# A nanobody against a WYL domain-containing protein

The starting design is a nanobody that sets two of its binding loops, CDR2 and CDR3, against the β-strands and an adjoining helix of a WYL domain-containing protein from Lachnospiraceae. All structures and changes in binding described here are predictions, not measurements.

Target: MGNTINLGRMISCEKYNGTLSLEKDNLLRPRKVIFELVDKRNALERVLLHFAHFEKHVKKLDDLHYLITIFYDKEDETEMLIRILSFGPMIKVTAPKHFVGLIKKRLIEQKSCGL

Starting nanobody: QVQLVESGGGLVQAGDSLRLACAASGITISDYNMGWFRQAPGKEREYIARIYAVSGDTYYADSVKGRYTISRDNAKNTAYLQMNSLKPEDTANYYCAAAGEDDPVSENIPPLYWGQGTQVTVSS

Structure prediction before any mutation:
């Protein structure tokens, strides 16, 4: 397997011109998930390691908070969901609506199993 | 043409509460992350709060946490800032802001749209 971190896929980090676009490969419309991360005890570093093989954008919001977008293929969606849930309160998924729905559905299923 | 129009500012006494409103036109606020900034005379503009469009999660600057509440009413296309236990140091011009889902209103990233501001003055 390759590196666990791929900094070459960080597309935009500029405060003033923080745009970036997906690559031009519009034929494959990859899915994305956007979440806010609280960077306590190196949580940012660990998120970057856990998602090293995915294209991602990292934007610093303030001293402790980052907004992270991860792009993924539909076939990886369950793995994405499980990994994101494993970070517990350090990650709050903010968008898109589809992924927020997946989080809510998973939490309801856990509640039904008597956790 | 996008407009954010703040209202509800005024002169109040320390300890009072005040509710600011931000009426939006040209956008549907349910598609945007919303937030508030303030600027006191002679100071840089200060981030206060944000609310995420999809998740509804809220975040606050430490200076106002516990005293201020951001909310919105999508049916009225309006965002709100409830300010309680006001102090003289809260005196400022208050600005509403809107941003896309991948660039929320925050300290470090400028929003897409700004309002013109509404003045809040807190006397002792």
């Amino acid at each position: 397997m390759g590196n666990t971190i791929n900094l070459g896929r960080m597309i935009s980090c500029e405060k003033y011109n923080g745009t970036l676009s997906l690559e031009k490969d519009n034929l494959l419309r990859p899915r994305k998930v956007i979440f806010e991360l609280v960077d306590k005890r190196n949580a940012l570093e660990r998120v970057l390691l856990h998602f090293a093989h995915f294209e991602k954008h990292v934007k610093k919001l303030d001293d402790l908070h980052y907004l992270i977008t991860i792009f993924y293929d539909k076939e990886d969606e369950t793995e994405m969901l499980i990994r994101i849930l494993s970070f517990g309160p350090m990650i709050k998924v903010t968008a898109p609506k589809h992924f927020v729905g997946l989080i809510k559905k998973r939490l309801i299923e856990q509640k039904s199993c008597g956790l | 043409q996008v407009q954010l129009v703040e209202s509800g500012g005024g002169l109040v006494q320390a300890g009072d509460s005040l509710r600011l409103a931000c009426a939006a036109s040209g956008i549907t606020i349910s598609d945007y992350n919303m937030g508030w900034f303030r600027q006191a005379p002679g100071k840089e503009r200060e981030y206060i709060a944000r609310i995420y469009a999809v998740s509804g999660d809220t975040y606050y600057a430490d200076s106002v946490k516990g005293r201020y509440t951001i909310s919105r009413d999508n049916a009225k296309n309006t965002a709100y800032l409830q300010m309680n236990s006001l102090k003289p140091e809260d005196t400022a011009n208050y600005y509403c802001a809107a941003a896309g889902e991948d660039d929320p209103v925050s300290e470090n990233i400028p929003p897409l749209y700004w309002g013109q501001g509404t003045q809040v003055t807190v006397s002792s």

Numbering runs sequentially along each chain rather than following an antibody scheme. In CDR2, Arg50 forms a salt bridge with target Glu36, Tyr52 hydrogen-bonds to that glutamate, and Tyr59 rests against it, while Val54 reaches the helix at target Lys97 and Val100. In CDR3, Glu101 and Asp103 pair with target Lys32 and Lys59, respectively, and Pro104 and residues 106 to 108 gather around target Leu61.

## The strand at target Leu61 and the CDR2 tyrosines

Round 1 makes the nanobody mutations D57Y/E107K/N108D, which are expected to enhance affinity. Asp57 only grazes target Lys92, whereas Tyr57 lies against it, and an aromatic ring suits the long hydrocarbon stem of a lysine. Positions 107 and 108 keep their backbone-to-backbone hydrogen bonds with target Leu61, although Asn108's other contacts there disappear. Nanobody Arg50 gains a salt bridge to target Asp62. No one mutation can be credited, and all three are carried forward.

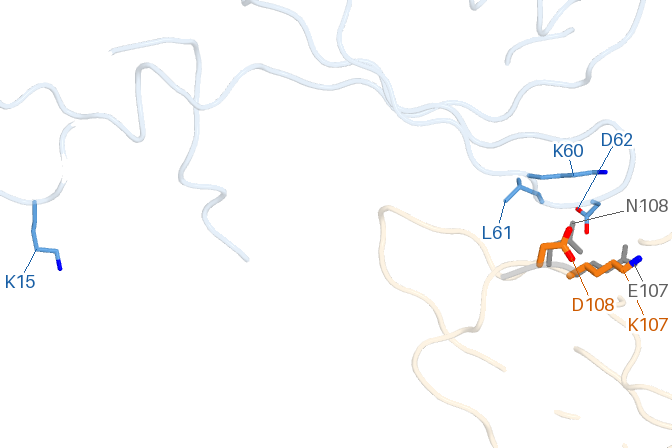
N108D and E107K near target Lys60, Leu61 and Asp62, with old side chains in gray, new ones in orange and target residues in blue. The close-ups each come from a single predicted structure, whose polar contacts are dashed; the text follows the consensus of the predictions, so the two can differ.

Round 2 tries Y57N/Y59L/D102N, and affinity is expected to fall sharply from that of the best design so far. Asn57 hardly reaches target Lys92, and Leu59 keeps target His65 but loses Glu36. Asp102, which by now forms a salt bridge with target Lys32, gives way to a neutral hydrogen-bonding partner. Losing two rings and a charge pair probably explains the drop.

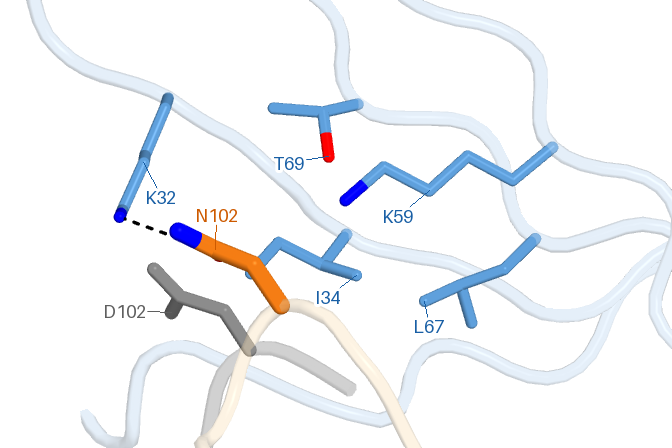
D102N among target Lys32, Ile34 and Lys59.

In round 3, Y52R/V54L/E101I is expected to reduce affinity greatly. The variant cannot be placed reliably, so its contacts are unknown. It replaces the tyrosine that bonds to target Glu36, enlarges the valine on the target helix and removes the glutamate beside target Ala95, any of which could matter.

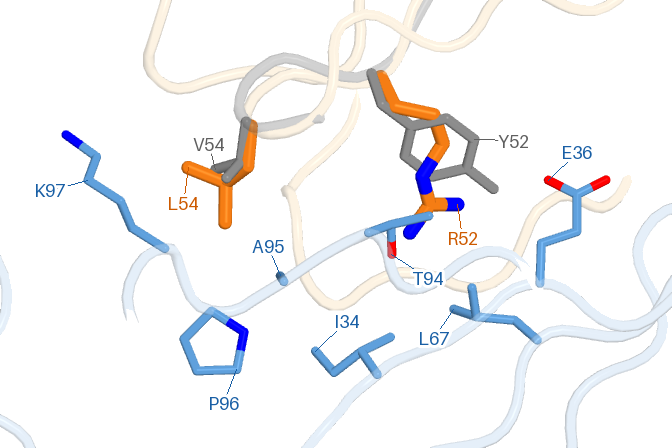
Y52R and V54L laid onto the earlier design's pose, near target Glu36, Thr94 and Lys97.

Round 4 brings T28S/P104V/Y113Q, with an expected gain in affinity. Positions 28 and 113 make no lasting target contact before or after. Pro104 touches target Leu61 and Leu67, and Val104 only Leu61, but nanobody Tyr52 now meets target Leu67, Ser55 meets target Thr94, and Glu101 takes over target Ile34 from Asp102. Replacing a rigid proline may let the loops settle differently while keeping a hydrophobic side chain. All three mutations stay.

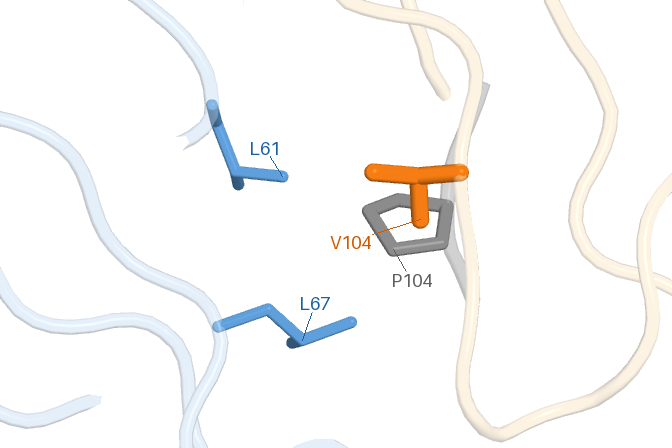
P104V beside target Leu61 and Leu67.

Round 5, Y59F/E101T/S106R, is expected to reduce affinity. Without its hydroxyl, Phe59 still touches target His65 but not Glu36. Thr101 gives up a salt bridge to target Lys32 and most contact with target Ile34 and Ala95. Arg106 stays on target Leu61 but brings a positive charge close to target Lys59, where repulsion is likely.

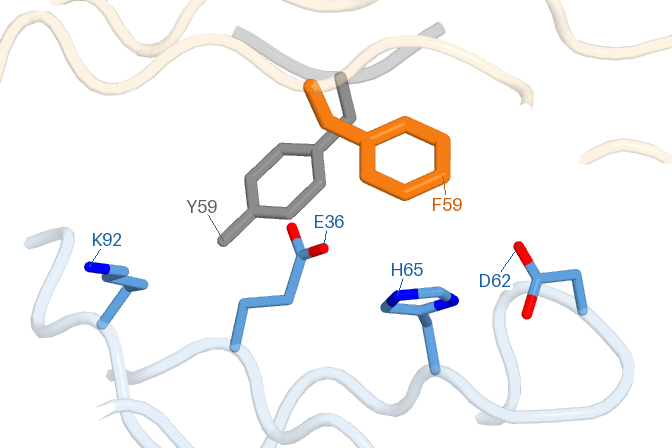
Y59F near target Glu36, Asp62 and His65.

## The helix edge and the surface around target Glu36

Round 6 introduces S55T/I109N and is expected to enhance affinity. With one more methyl group than serine, Thr55 keeps target Thr94 and also reaches target Val100, a natural hydrophobic partner. Ile109 has no steady contact by this stage, and Asn109 only brushes the target. The pose shifts, and nanobody Ser106 and Asp108 each gain a hydrogen bond to the backbone of target Leu61. The benefit could come from either loop, and this becomes the best design so far.

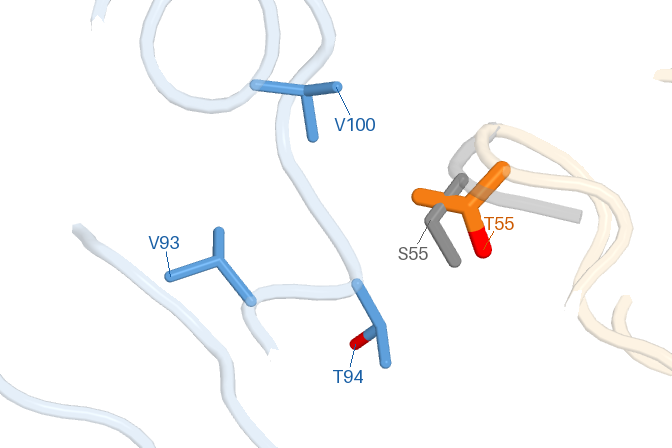
S55T beside target Val93, Thr94 and Val100.

For round 7, Y52L/D108N/N109P, the prediction is a large loss of affinity. Leu52 retains target Thr94 but loses target Leu67 and the hydrogen bond to Glu36. In a shifted pose, nanobody Asn108 and Ser106 both let go of target Leu61, and Pro109 finds no partner. Asn108 does hold that strand in the starting design, so the neighbouring proline or the shift may be responsible for its release.

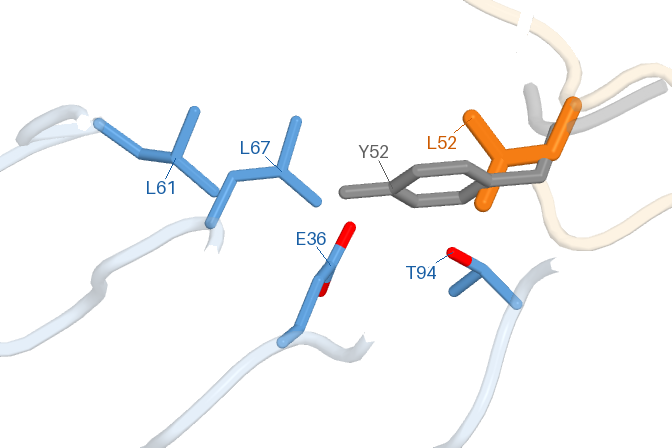
Y52L among target Glu36, Leu67 and Thr94.

Round 8 tests Y59P/E101M/V104S, which is expected to reduce affinity severely. No dependable pose emerges, leaving only the old contacts as clues. Tyr59 covers target His65, Glu101 lies on target Ile34 and Ala95, and Val104 now spans target Leu61 and Leu67. Serine is a poor match for two leucines, and proline may distort the nanobody backbone.

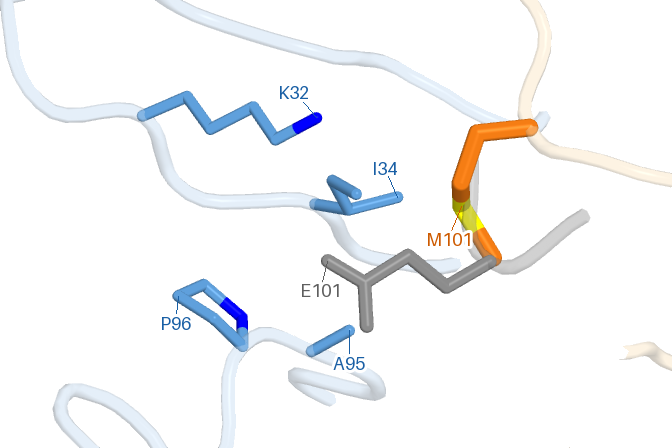
E101M laid onto the earlier design's pose, near target Lys32, Ile34 and Ala95.

## The CDR3 charges and their CDR2 neighbours

Round 9 combines D102N/K107D/D108Y, and much lower affinity is expected. Asp108 holds the backbone of target Leu61 but sits near the like charge of target Asp63. In the shifted pose, Tyr108 hydrogen-bonds to that aspartate and lies along target residues 60 to 62, but loses the backbone bond. Asn102 gains contacts with target Lys32 and Ile34, while Asp107 remains peripheral. The lost bond or the charge reversal at 107 may outweigh the added contacts.

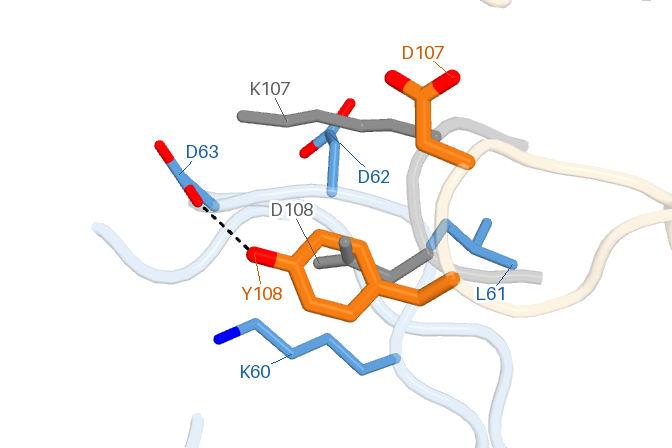
D108Y and K107D near target Leu61, Asp62 and Asp63, with the old binder laid onto the new pose.

With Y57G/Y59R/D103G, round 10 is expected to reduce affinity. Arg59 trades contact with target His65 for a salt bridge to target Glu36. The glycines, however, give up the packing on target Lys92 and the salt bridge to target Lys59, and nanobody Tyr52 loses some packing as the pose moves. The new charge pair apparently cannot cover these losses.

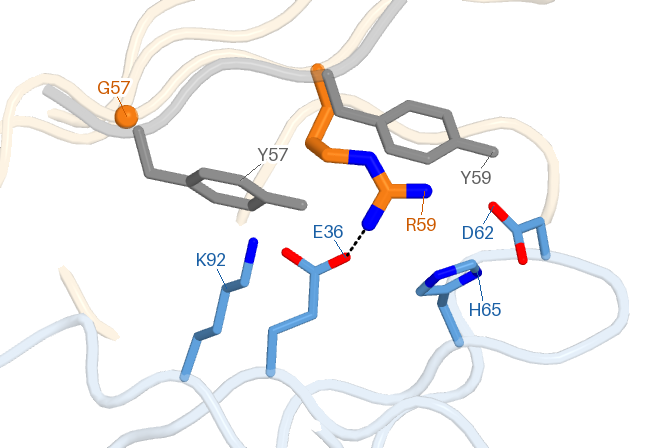
Y59R and Y57G near target Glu36, His65 and Lys92.

Round 11 makes Y57D/D103E/K107D, for a steep expected drop in affinity. Asp57 scarcely meets target Lys92. Glu103 has the same charge as aspartate yet loses the salt bridge to target Lys59, suggesting that length matters as well. The pose shifts, Asp107 has no steady contact, and nanobody Ser106 and Asp108 lose their hydrogen bonds to target Leu61.

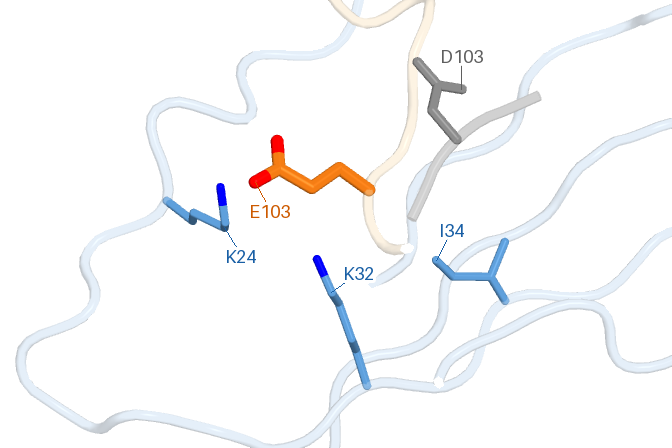
D103E with target Lys24, Lys32 and Ile34, the old binder laid onto the new pose.

In round 12, V54Q/D102L/D108I is expected to reduce affinity substantially. Gln54 bonds to the backbone of target Lys97, but as the pose shifts, both it and nanobody Thr55 leave target Val100. Leu102 adds packing on target Lys32, Ile34 and Thr69, and Ile108 keeps the backbone bond to target Leu61. The cost may lie in uncovering the helix valine or in removing two acids near target lysines.

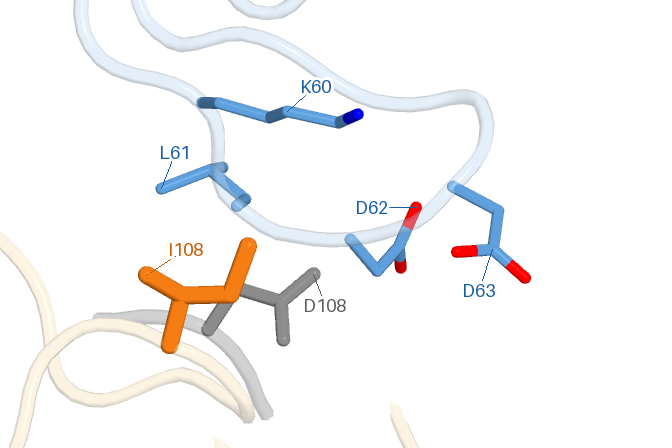
D108I alongside target Lys60, Leu61, Asp62 and Asp63.

Round 13 tries Y57N/Y59I/D108K, and predicted affinity falls a long way. Lys108 preserves the backbone bond to target Leu61 and removes the like-charge pairing with target Asp63, though it loses touch with Asp62. Asn57 and Ile59 give up the tyrosines' packing on target Lys92 and His65, which seems the likelier cause and echoes round 2.

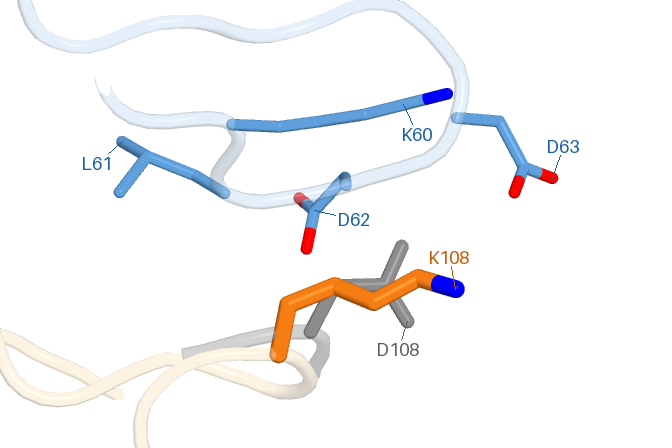
D108K near target Leu61, Asp62 and Asp63.

## Nanobody Arg50 and target Glu36

Round 14, R50M/Y57F, is expected to reduce affinity strongly. Phe57 still rests on target Lys92, but uncharged Met50 cannot form the salt bridge to target Glu36, making it the main suspect. The pose shifts, bringing nanobody Tyr47 and Tyr59 onto target Leu61 while Ser106 comes away from it.

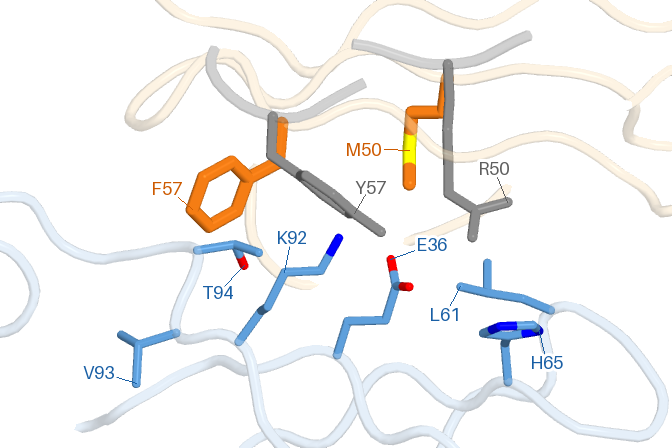
Y57F and R50M with target Glu36, Leu61 and Lys92.

Round 15 pairs R50G/Y52F, and a large reduction in affinity is expected. Gly50 makes no steady contact and Phe52 lacks the hydroxyl, so target Glu36 loses both its salt bridge and its hydrogen bond. The nanobody adopts a different pose, with Phe52 against target Ile34, Leu67, Thr94 and Ala95. This suggests that the polar pair helps set the orientation, which hydrophobic packing alone does less precisely.

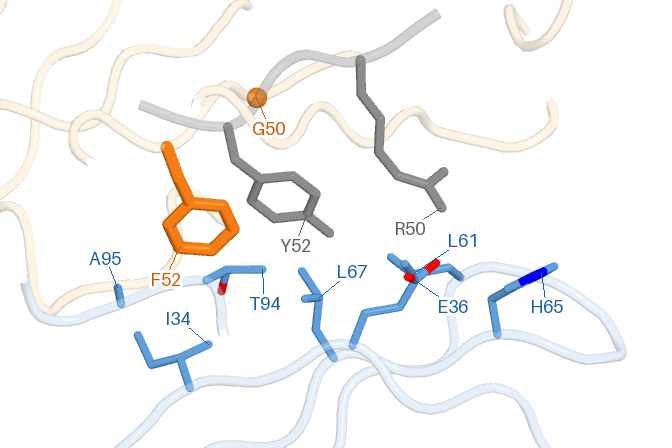
Y52F and R50G among target Ile34, Glu36, Leu67 and Thr94.

## The helix at target Val100

Round 16 introduces T55L/S106T/K107D, which is expected to reduce affinity sharply. Leu55 keeps target Val100 but loses Thr94, Thr106 lacks serine's hydrogen bond to target Leu61, and Asp107 is out of contact. In the shifted pose, nanobody Asp108 also leaves the strand. Larger side chains may fit poorly at 55 and 106, but their effect cannot be separated from the charge reversal.

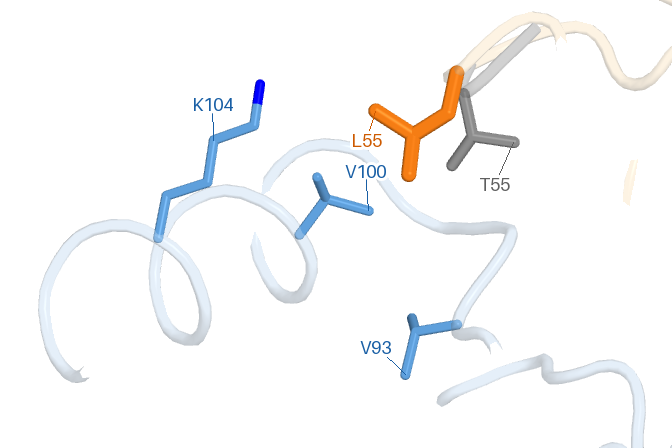
T55L near target Val93, Val100 and Lys104, with the old binder laid onto the new pose.

Round 17 makes V54T/N109Q, and affinity is expected to be far lower. Thr54 resembles valine in shape but swaps a methyl for a hydroxyl, keeping target Lys97 and losing Val100. Gln109, like asparagine, only skims the target, yet the pose shifts and nanobody Ser106 and Asp108 lose their bonds to target Leu61. Together with round 12, this hints that position 54 should stay nonpolar.

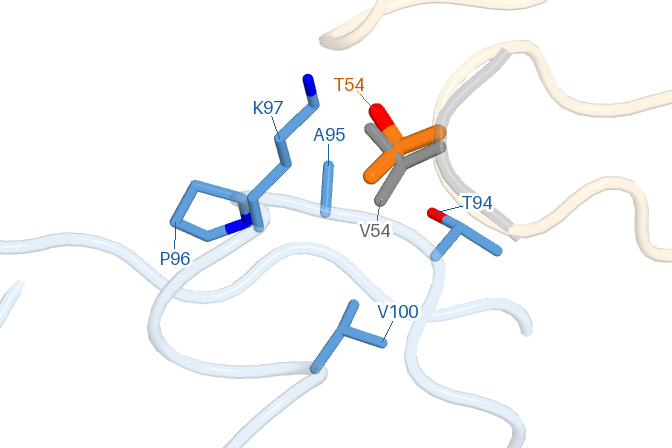
V54T beside target Pro96, Lys97 and Val100.

## The interface as a whole

The best design overall comes from round 6. It carries T28S/S55T/D57Y/P104V/E107K/N108D/I109N/Y113Q, its interface is predicted with confidence, and it is expected to have much higher affinity than the start.

Final nanobody: QVQLVESGGGLVQAGDSLRLACAASGISISDYNMGWFRQAPGKEREYIARIYAVTGYTYYADSVKGRYTISRDNAKNTAYLQMNSLKPEDTANYYCAAAGEDDVVSKDNPPLQWGQGTQVTVSS

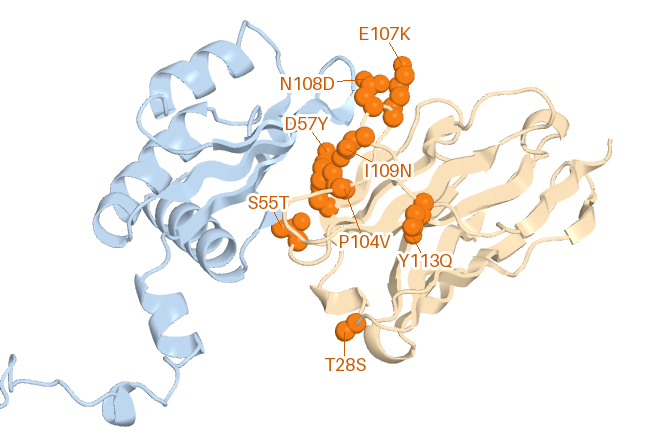
The final complex, with the target in pale blue, the nanobody in pale orange and side chains that differ from the start as orange spheres.

Because every round changes several residues, the preferences at single positions are inferences. In CDR2, the predictions favor a positive charge and a hydrogen-bonding ring directed at target Glu36, supplied by Arg50 and Tyr52. They also favor tyrosines at 57 and 59 against target Lys92 and His65, and the compact, methyl-bearing Val54 and Thr55 against target Val100.

In CDR3, they favor Glu101 along target Ile34 and Ala95, the short acid Asp103 opposite target Lys59, and hydrophobic Val104 on target Leu61 and Leu67. Nanobody Ser106 and Asp108 complete the interface by hydrogen-bonding to the backbone of target Leu61.

The predictions argue against stripping target Glu36 of its partners, replacing the CDR2 tyrosines, making nanobody position 54 polar, or placing a positive charge beside target Lys59. Variants that remove nanobody Asp102 or introduce Asp107 also fare badly, although the direct contacts do not fully explain why. Extra contacts appear to be worth little when they come at the cost of the hold on target Glu36, Leu61 or Val100.